The target is a MIP18 family-like domain-containing protein from Chloroflexota, possibly just one domain of it.

Target sequence: MEQVKTEDGLREALRAVIDPEIGMNVVELGLIRGIEIEPDRGHIIMIMTTPFCPYAPALLEQSRRTSQEYLGVPTTIEMGLEMWDPSMMEEGAADDWGLF

Starting nanobody, numbered sequentially along the chain: QVQLVESGGGLVQAGGSLRLSCAASGRTLSGYTVGWFRQAPGKEREFVAAINWLLGKTYYADSVKGRFTISRDNAKNTVYLQMNSLKPEDTAVYYCAAVWRGGSLRRPEDADYWGQGTQVTVSS

Computed backbone of the complex, before any changes:
């Protein structure tokens, strides 16, 4: 029986993708803004924490490829229009940061 | 490695304003807490202000609260210290400092990186 691919499972796979300037994964940072899963294709909407991130093309491609490996179907990605804000991070993601 | 370069120091009359800049190179500051210390001649280097870059949280020494504002510009990889209502007691060399992942930046020994300093002199 073929395992059903889910949005939650895709998010778990994407936790392997690390923003190298922050050292946190793209899911806990809240960078994955949309996931569309169809039987024959997938589509991801992703943003960056800053509009001038020099790693943006590489992070987008790594996220696309990782998503495609999980989904097993052709997968596309696009940069979303939202401005990133710390409130987009997963609850508790910054708890380990050494705050004042 | 991160290199920090301060600028914007100078001579200003009491009651005046000055804006210091700390430009970083080598890496982005997105994963750091960045801040300012100052040192007057014959005194210990003391904490002034800090900002956790990613979270945007700011912290101030009691002596500067309400007068100084720390901020950041992601596009320029730069931290600013806006100093208003300056007093002769604010005269010091101001140093930019950074620590990884929002670690404490209250004491000089907490910092991972330092700038070279910029002189601020407030005349009465």
């Amino acid at each position: 029986m073929e395992q059903v691919k889910t949005e939650d499972g895709l998010r778990e796979a994407l936790r392997a993708v690390i923003d190298p300037e922050i050292g946190m994964n793209v899911v806990e940072l809240g960078l994955i803004r949309g996931i569309e899963i169809e039987p024959d294709r997938g589509h991801i909407i992703m943003i960056m924490t800053t509009p001038f991130c020099p790693y943006a093309p590489a992070l987008l491609e790594q996220s696309r490829r990782t998503s495609q490996e999980y989904l097993g179907v052709p997968t596309t990605i696009e940069m979303g229009l939202e401005m990133w804000d710390p409130s987009m991070m997963e609850e508790g993601a910054a708890d380990d940061w050494g705050l004042f | 490695q991160v290199q920090l370069v301060e600028s914007g120091g100078g001579l200003v009359q009491a009651g005046g304003s000055l804006r210091l800049s700390c430009a970083a190179s080598g890496r982005t500051l997105s994963g750091y807490t960045v801040g300012w210390f100052r040192q007057a001649p014959g005194k210990e280097r003391e904490f002034v202000a800090a900002i956790n870059w990613l979270l945007g949280k700011t912290y101030y020494a009691d002596s500067v609260k309400g007068r100084f504002t720390i901020s950041r510009d992601n596009a320029k990889n730069t931290v600013y210290l806006q100093m208003n209502s300056l007093k002769p007691e604010d005269t010091a060399v101001y140093y930019c400092a950074a620590v990884w992942r929002g670690g404490s930046l209250r004491r000089p020994e907490d910092a991972d990186y330092w700038g070279q300093g910029t002189q601020v002199t407030v005349s009465s």

All structures and binding outcomes here came from prediction, and nothing was measured in a lab.

The first mutant combined R27M in the nanobody's CDR1 with R106Q in CDR3. The starting design had no reliable docked position, so none of its residues had known target partners. The swaps were predicted to impair binding. The mutant, two positive charges poorer, could not be placed reliably either.

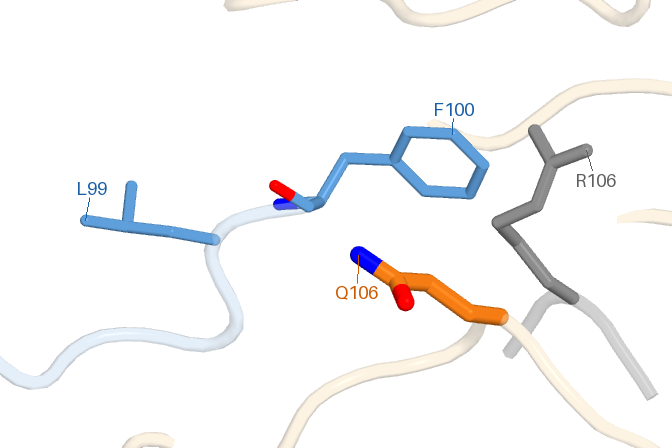
R106Q near target L99 and F100, with the old side chain gray, the new one orange and target residues blue. The close-ups each come from a single predicted structure, whose polar contacts are dashed; only those that persist from model to model count as bonds in the text.

Next came S30R in CDR1, with R101G and G103T in CDR3. This set came out behind the start in the prediction. It effectively moved an arginine between loops, and the pose stayed uncertain.

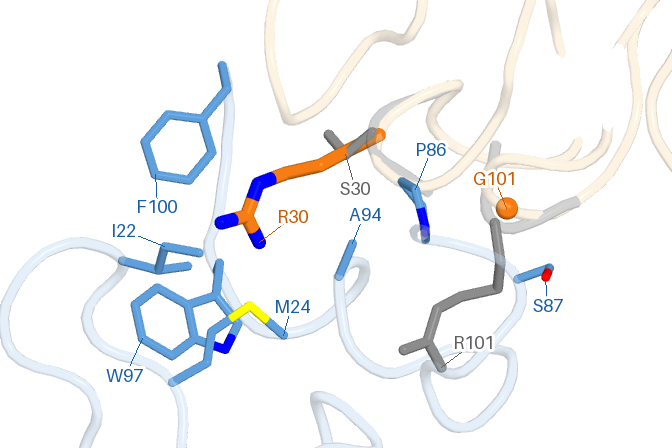
S30R and R101G near target I22, M24 and W97, with the old binder laid onto the new pose.

S30N was then paired with A50R and L55F, both in CDR2. Together they were expected to hurt. Arginine needs far more room than alanine, but there was no dependable structure in which to check for crowding.

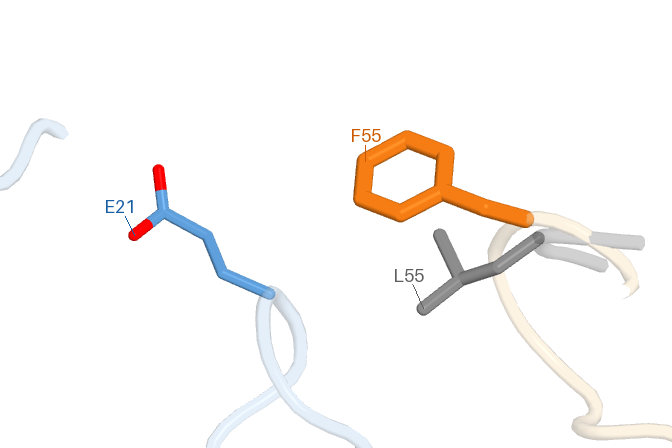
L55F near target E21, with the old binder laid onto the new pose.

Another mutant took L55F with Y59G, adding one aromatic ring to CDR2 and removing another. The prediction put it behind the start, with no trustworthy contacts to explain why.

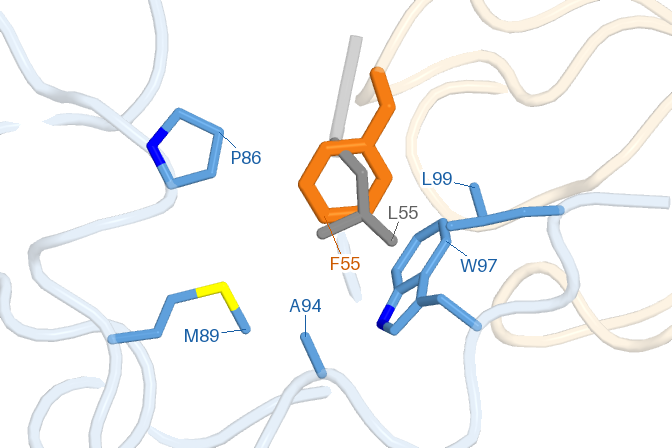
L55F near target P86, A94 and W97.

G31L in CDR1 and R106W in CDR3 introduced two large hydrophobic side chains. They were predicted to be harmful. The extra greasy surface did not settle the nanobody onto a site.

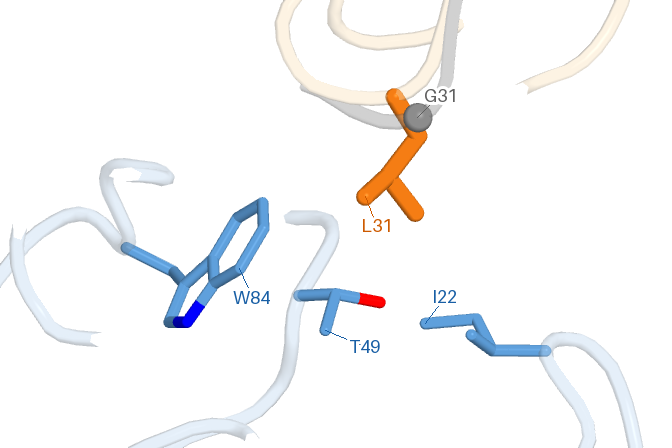
G31L near target I22, T49 and W84, with the old binder laid onto the new pose.

L55Y, Y59F and R106L changed the aromatics of CDR2 and took a charge out of CDR3. Predicted binding was impaired, and docking remained unresolved. Every mutant replacing nanobody R106 had now lost, though each carried other swaps too.

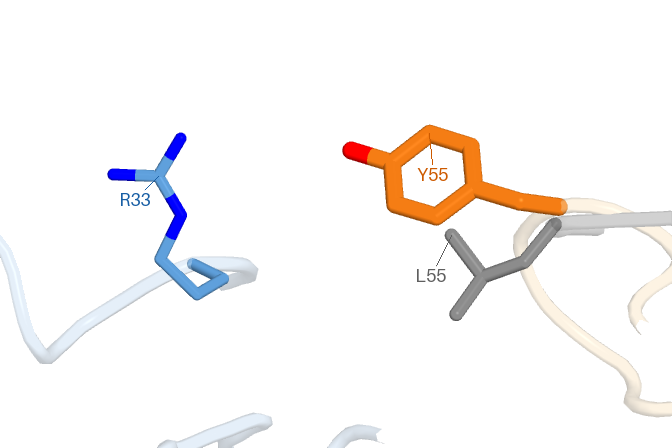
L55Y near target R33, with the old binder laid onto the new pose.

Y59R and S104K added positive charges to CDR2 and CDR3. The pair was expected to hurt, and gave no clear pose. The target is acidic overall, but opposite charge alone was apparently not enough.

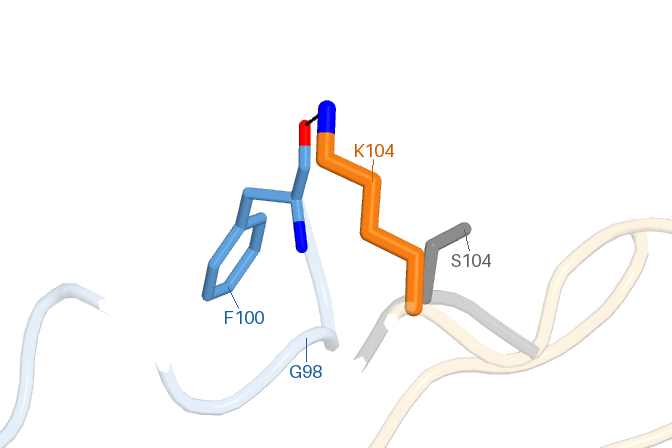
S104K near target G98 and F100, with the old binder laid onto the new pose.

The next mutant had R27H and S30K in CDR1, plus L105I in CDR3. These were predicted to be harmless, leaving it roughly level with the start. Its placement was still doubtful, and the start remained the running best.

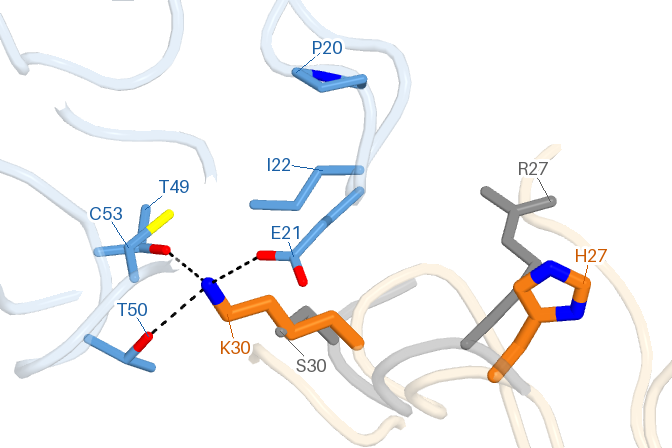
S30K and R27H near target E21, I22, T49 and T50.

L55F returned alongside S104Y, putting new rings in CDR2 and CDR3. This combination came out behind in the prediction. All the mutants with an aromatic at nanobody position 55 had fared poorly, but none isolated that swap or gave usable contacts.

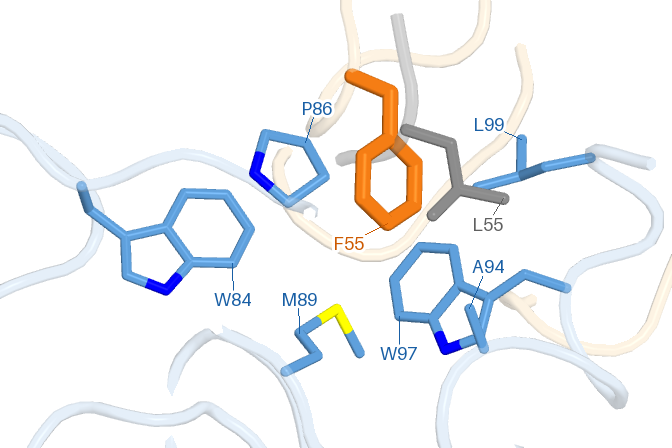
L55F near target W84, P86 and W97.

G31L was tried with L54F, enlarging residues in CDR1 and CDR2. They were predicted to impair binding. Losing glycine's flexibility might have mattered in both G31L mutants, although the uncertain poses could not show it.

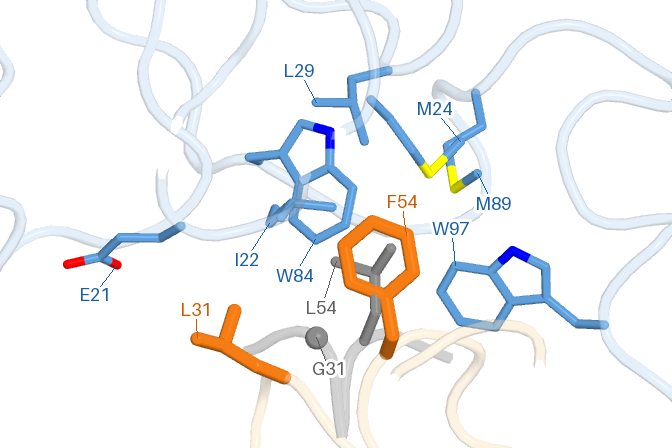
L54F and G31L near target I22, W84 and W97.

T28I and S30H replaced two small hydroxyl-bearing CDR1 residues, neither with established partners. The swaps were predicted to improve binding, and this mutant became the running best. It also had a credible pose. Nanobody I28 lay against target E21, while H30 rested on target I22, T49 and T50 and hydrogen-bonded to T49. Histidine offers both a flat ring and polar nitrogens, which plausibly suited this partly polar patch. Arginine, asparagine and lysine at position 30 had brought no gain, but their accompanying swaps differed, so histidine could not take sole credit.

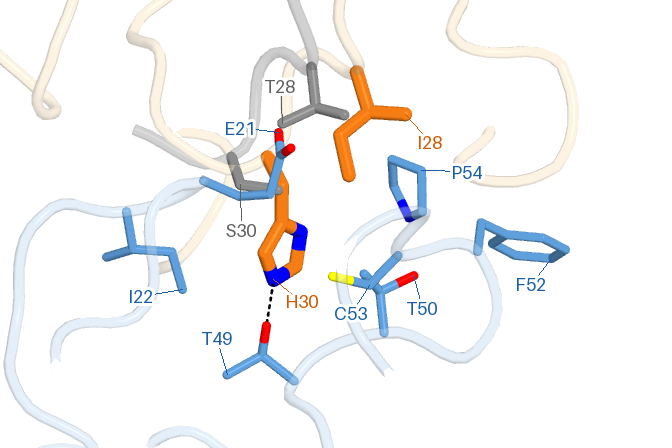
S30H and T28I near target E21, I22, T49 and T50.

On that background came R101Y, G102N and S104L in CDR3. Nanobody R101 had leaned on target G23 and hydrogen-bonded to its backbone, G102 had made a backbone-to-backbone hydrogen bond with target G98, and S104 had grazed target L99 and F100. The set was predicted to be very harmful. The pose became unreliable again, perhaps because the altered loop could no longer make those backbone bonds.

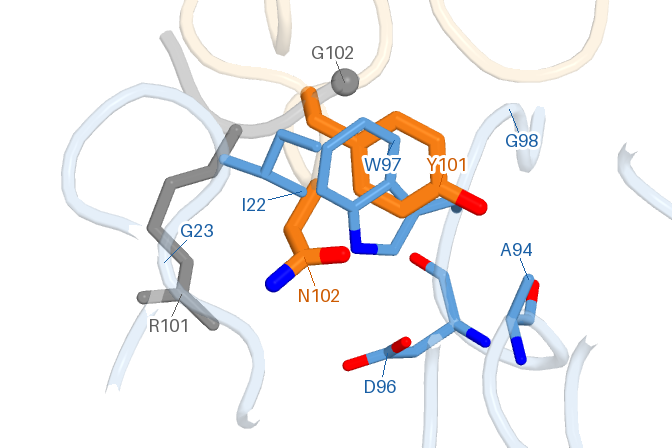
R101Y and G102N near target G23, W97 and G98, with the variant laid onto the earlier design's pose.

R101Y was also tested with S104I, replacing the same contacts to target G23, L99 and F100 but leaving nanobody G102 alone. This mutant fell far behind the running best in the prediction and had no dependable pose. G102N was therefore not needed for such a loss. The tyrosine, a bulkier residue at 104, or both may have fitted badly.

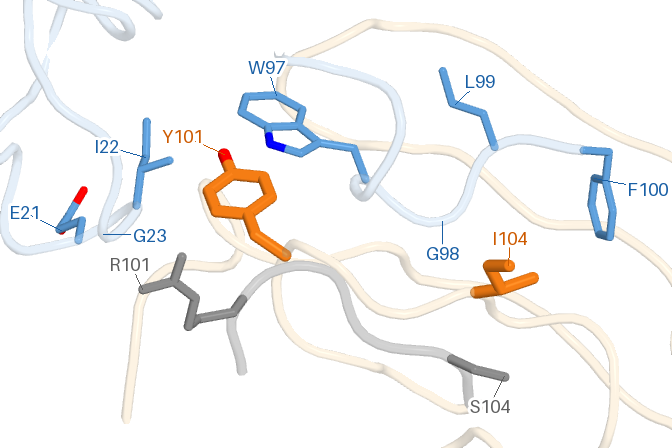
R101Y and S104I near target G23, W97, G98 and L99.

R101I, G102R and G103A rewrote three neighboring CDR3 positions. The first two had bonded to target G23 and G98 respectively, and the third had no consistent partner. The swaps were expected to help, and all were kept in the new running best.

Nanobody I101 now sat against target I22 and W97, and A103 brushed target G98. R102 retained the backbone bond to target G98, lay along I22, M24 and W97, hydrogen-bonded to the backbones of I22 and G23, and formed a salt bridge with D96. Nanobody W100 gained a hydrogen bond to the target E21 backbone. Meanwhile CDR1 lost R27's bond to the target P20 backbone, I28's packing against target E21 and H30's against target I22.

Arginine was thus dispensable at 101 in this setting. At 102 it seemed well placed, with its hydrocarbon stem covering nonpolar residues and its charged tip finding polar partners, though no swap was tested alone.

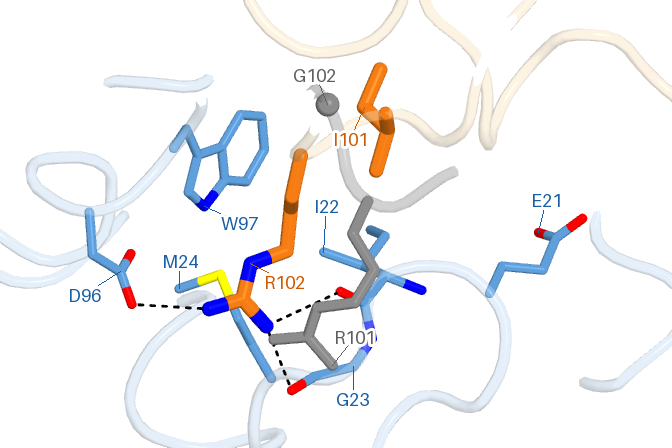
G102R and R101I near target I22, G23, M24, D96 and W97.

L55K, R102Y and S104N followed. Nanobody L55 had touched target P86 and W97, R102 had held the network just described, and S104 had rested against target G98. Binding was predicted to be severely impaired, and the pose was no longer credible. Tyrosine cannot reproduce arginine's salt bridge, and lysine brought a charge to a hydrophobic contact. Either could have contributed, as could the asparagine.

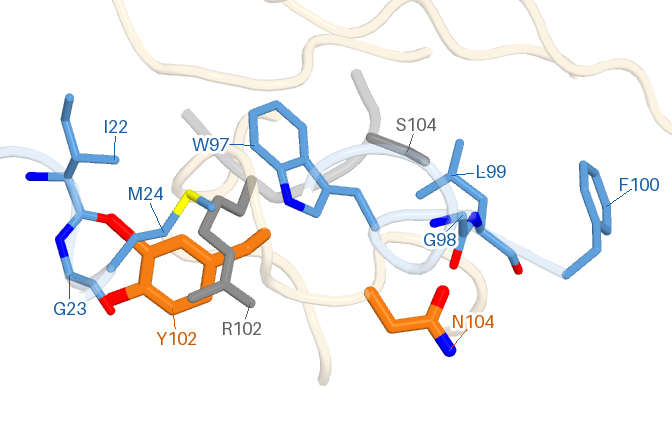
R102Y and S104N near target I22, G23, W97 and G98.

I28S and Y59Q came next. Nanobody I28 had only skimmed target E21, T50, F52 and P54, while Y59 had lain against target F100. The mutant came out behind in the prediction, without a reliable pose. Both swaps reduced nonpolar surface, but the contacts did not reveal which mattered.

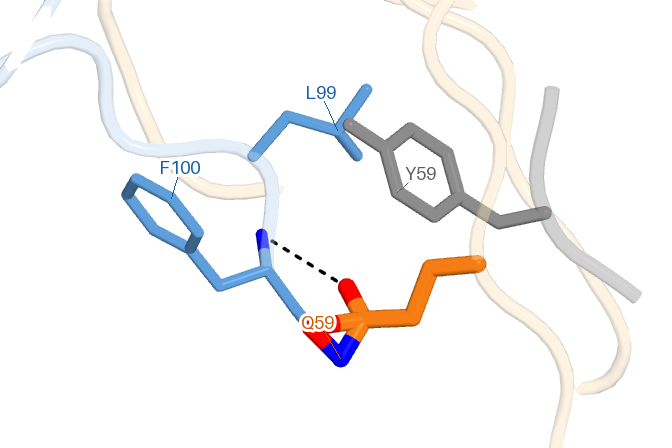
Y59Q near target L99 and F100.

L54M and Y59G both altered CDR2, where L54 had nestled among target I22, T49, W84 and W97, and Y59 had met target F100. The pair was predicted to improve binding greatly and became the running best.

Nanobody M54 kept the same partners, G59 only grazed target F100, and framework F47 lost its contact with that ring. Elsewhere, nanobody R27 gained a salt bridge with target E21, L55 reached target A94, and L105 formed a backbone-to-backbone hydrogen bond with target L99. Flexible methionine may have fitted the pocket better, and removing tyrosine may have let the target's tail settle differently. Tyrosine was evidently not essential at 59, so the previous loss may have come from I28S or from glutamine itself. Y59G had earlier lost alongside L55F, so its value may depend on context.

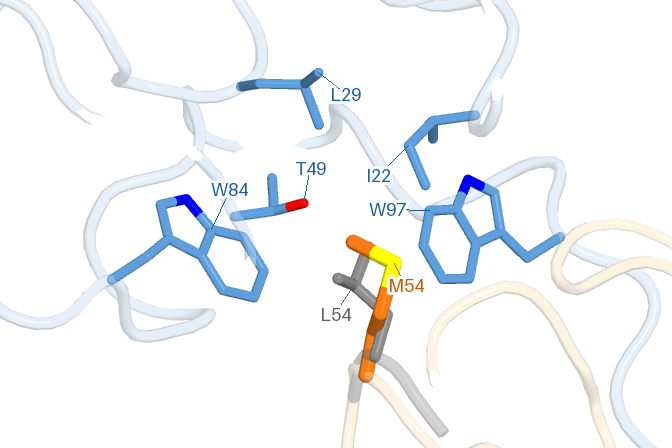
L54M near target I22, T49, W84 and W97.

That mutant was the best overall, carrying T28I, S30H, L54M, Y59G, R101I, G102R and G103A. It came out far ahead of the start in the prediction, with moderate confidence in its interface.

Final sequence: QVQLVESGGGLVQAGGSLRLSCAASGRILHGYTVGWFRQAPGKEREFVAAINWMLGKTGYADSVKGRFTISRDNAKNTVYLQMNSLKPEDTAVYYCAAVWIRASLRRPEDADYWGQGTQVTVSS

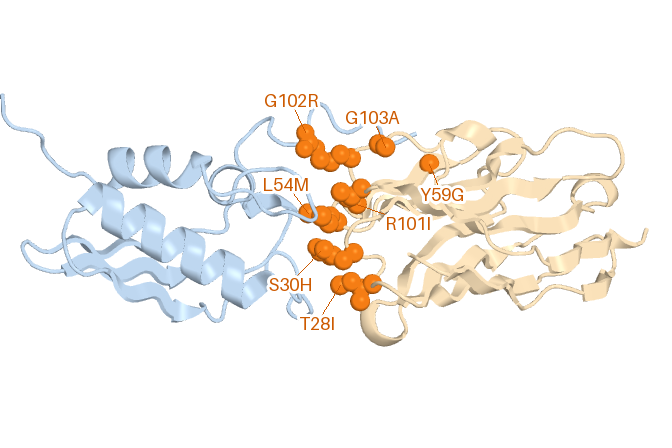
The final complex, with the target pale blue, the nanobody pale orange and side chains differing from the start shown as orange spheres.

For this target, the predictions favored hydrophobic coverage of I22 and W97, ringed by specific polar contacts. On the nanobody, that meant flexible methionine at 54, aliphatic residues at 55 and 101, and tryptophan at 100. They favored arginine at 102 to reach target D96 and the I22 and G23 backbones, arginine at 27 for target E21, and histidine at 30 for target T49 and T50. At the target's tail, small nanobody S104 bonded to the G98 backbone and L105 to the L99 backbone, while nanobody T33, A50 and R106 surrounded target F100 and position 59 could be glycine.

The predictions disfavored mutants with aromatics at nanobody 54, 55, 101 or 102, lysine at 55, leucine at 31, anything larger than serine at 104, or a replacement for R106. Those warnings all came from combined swaps, often without a reliable pose, so they apply more firmly to the combinations than to any single residue.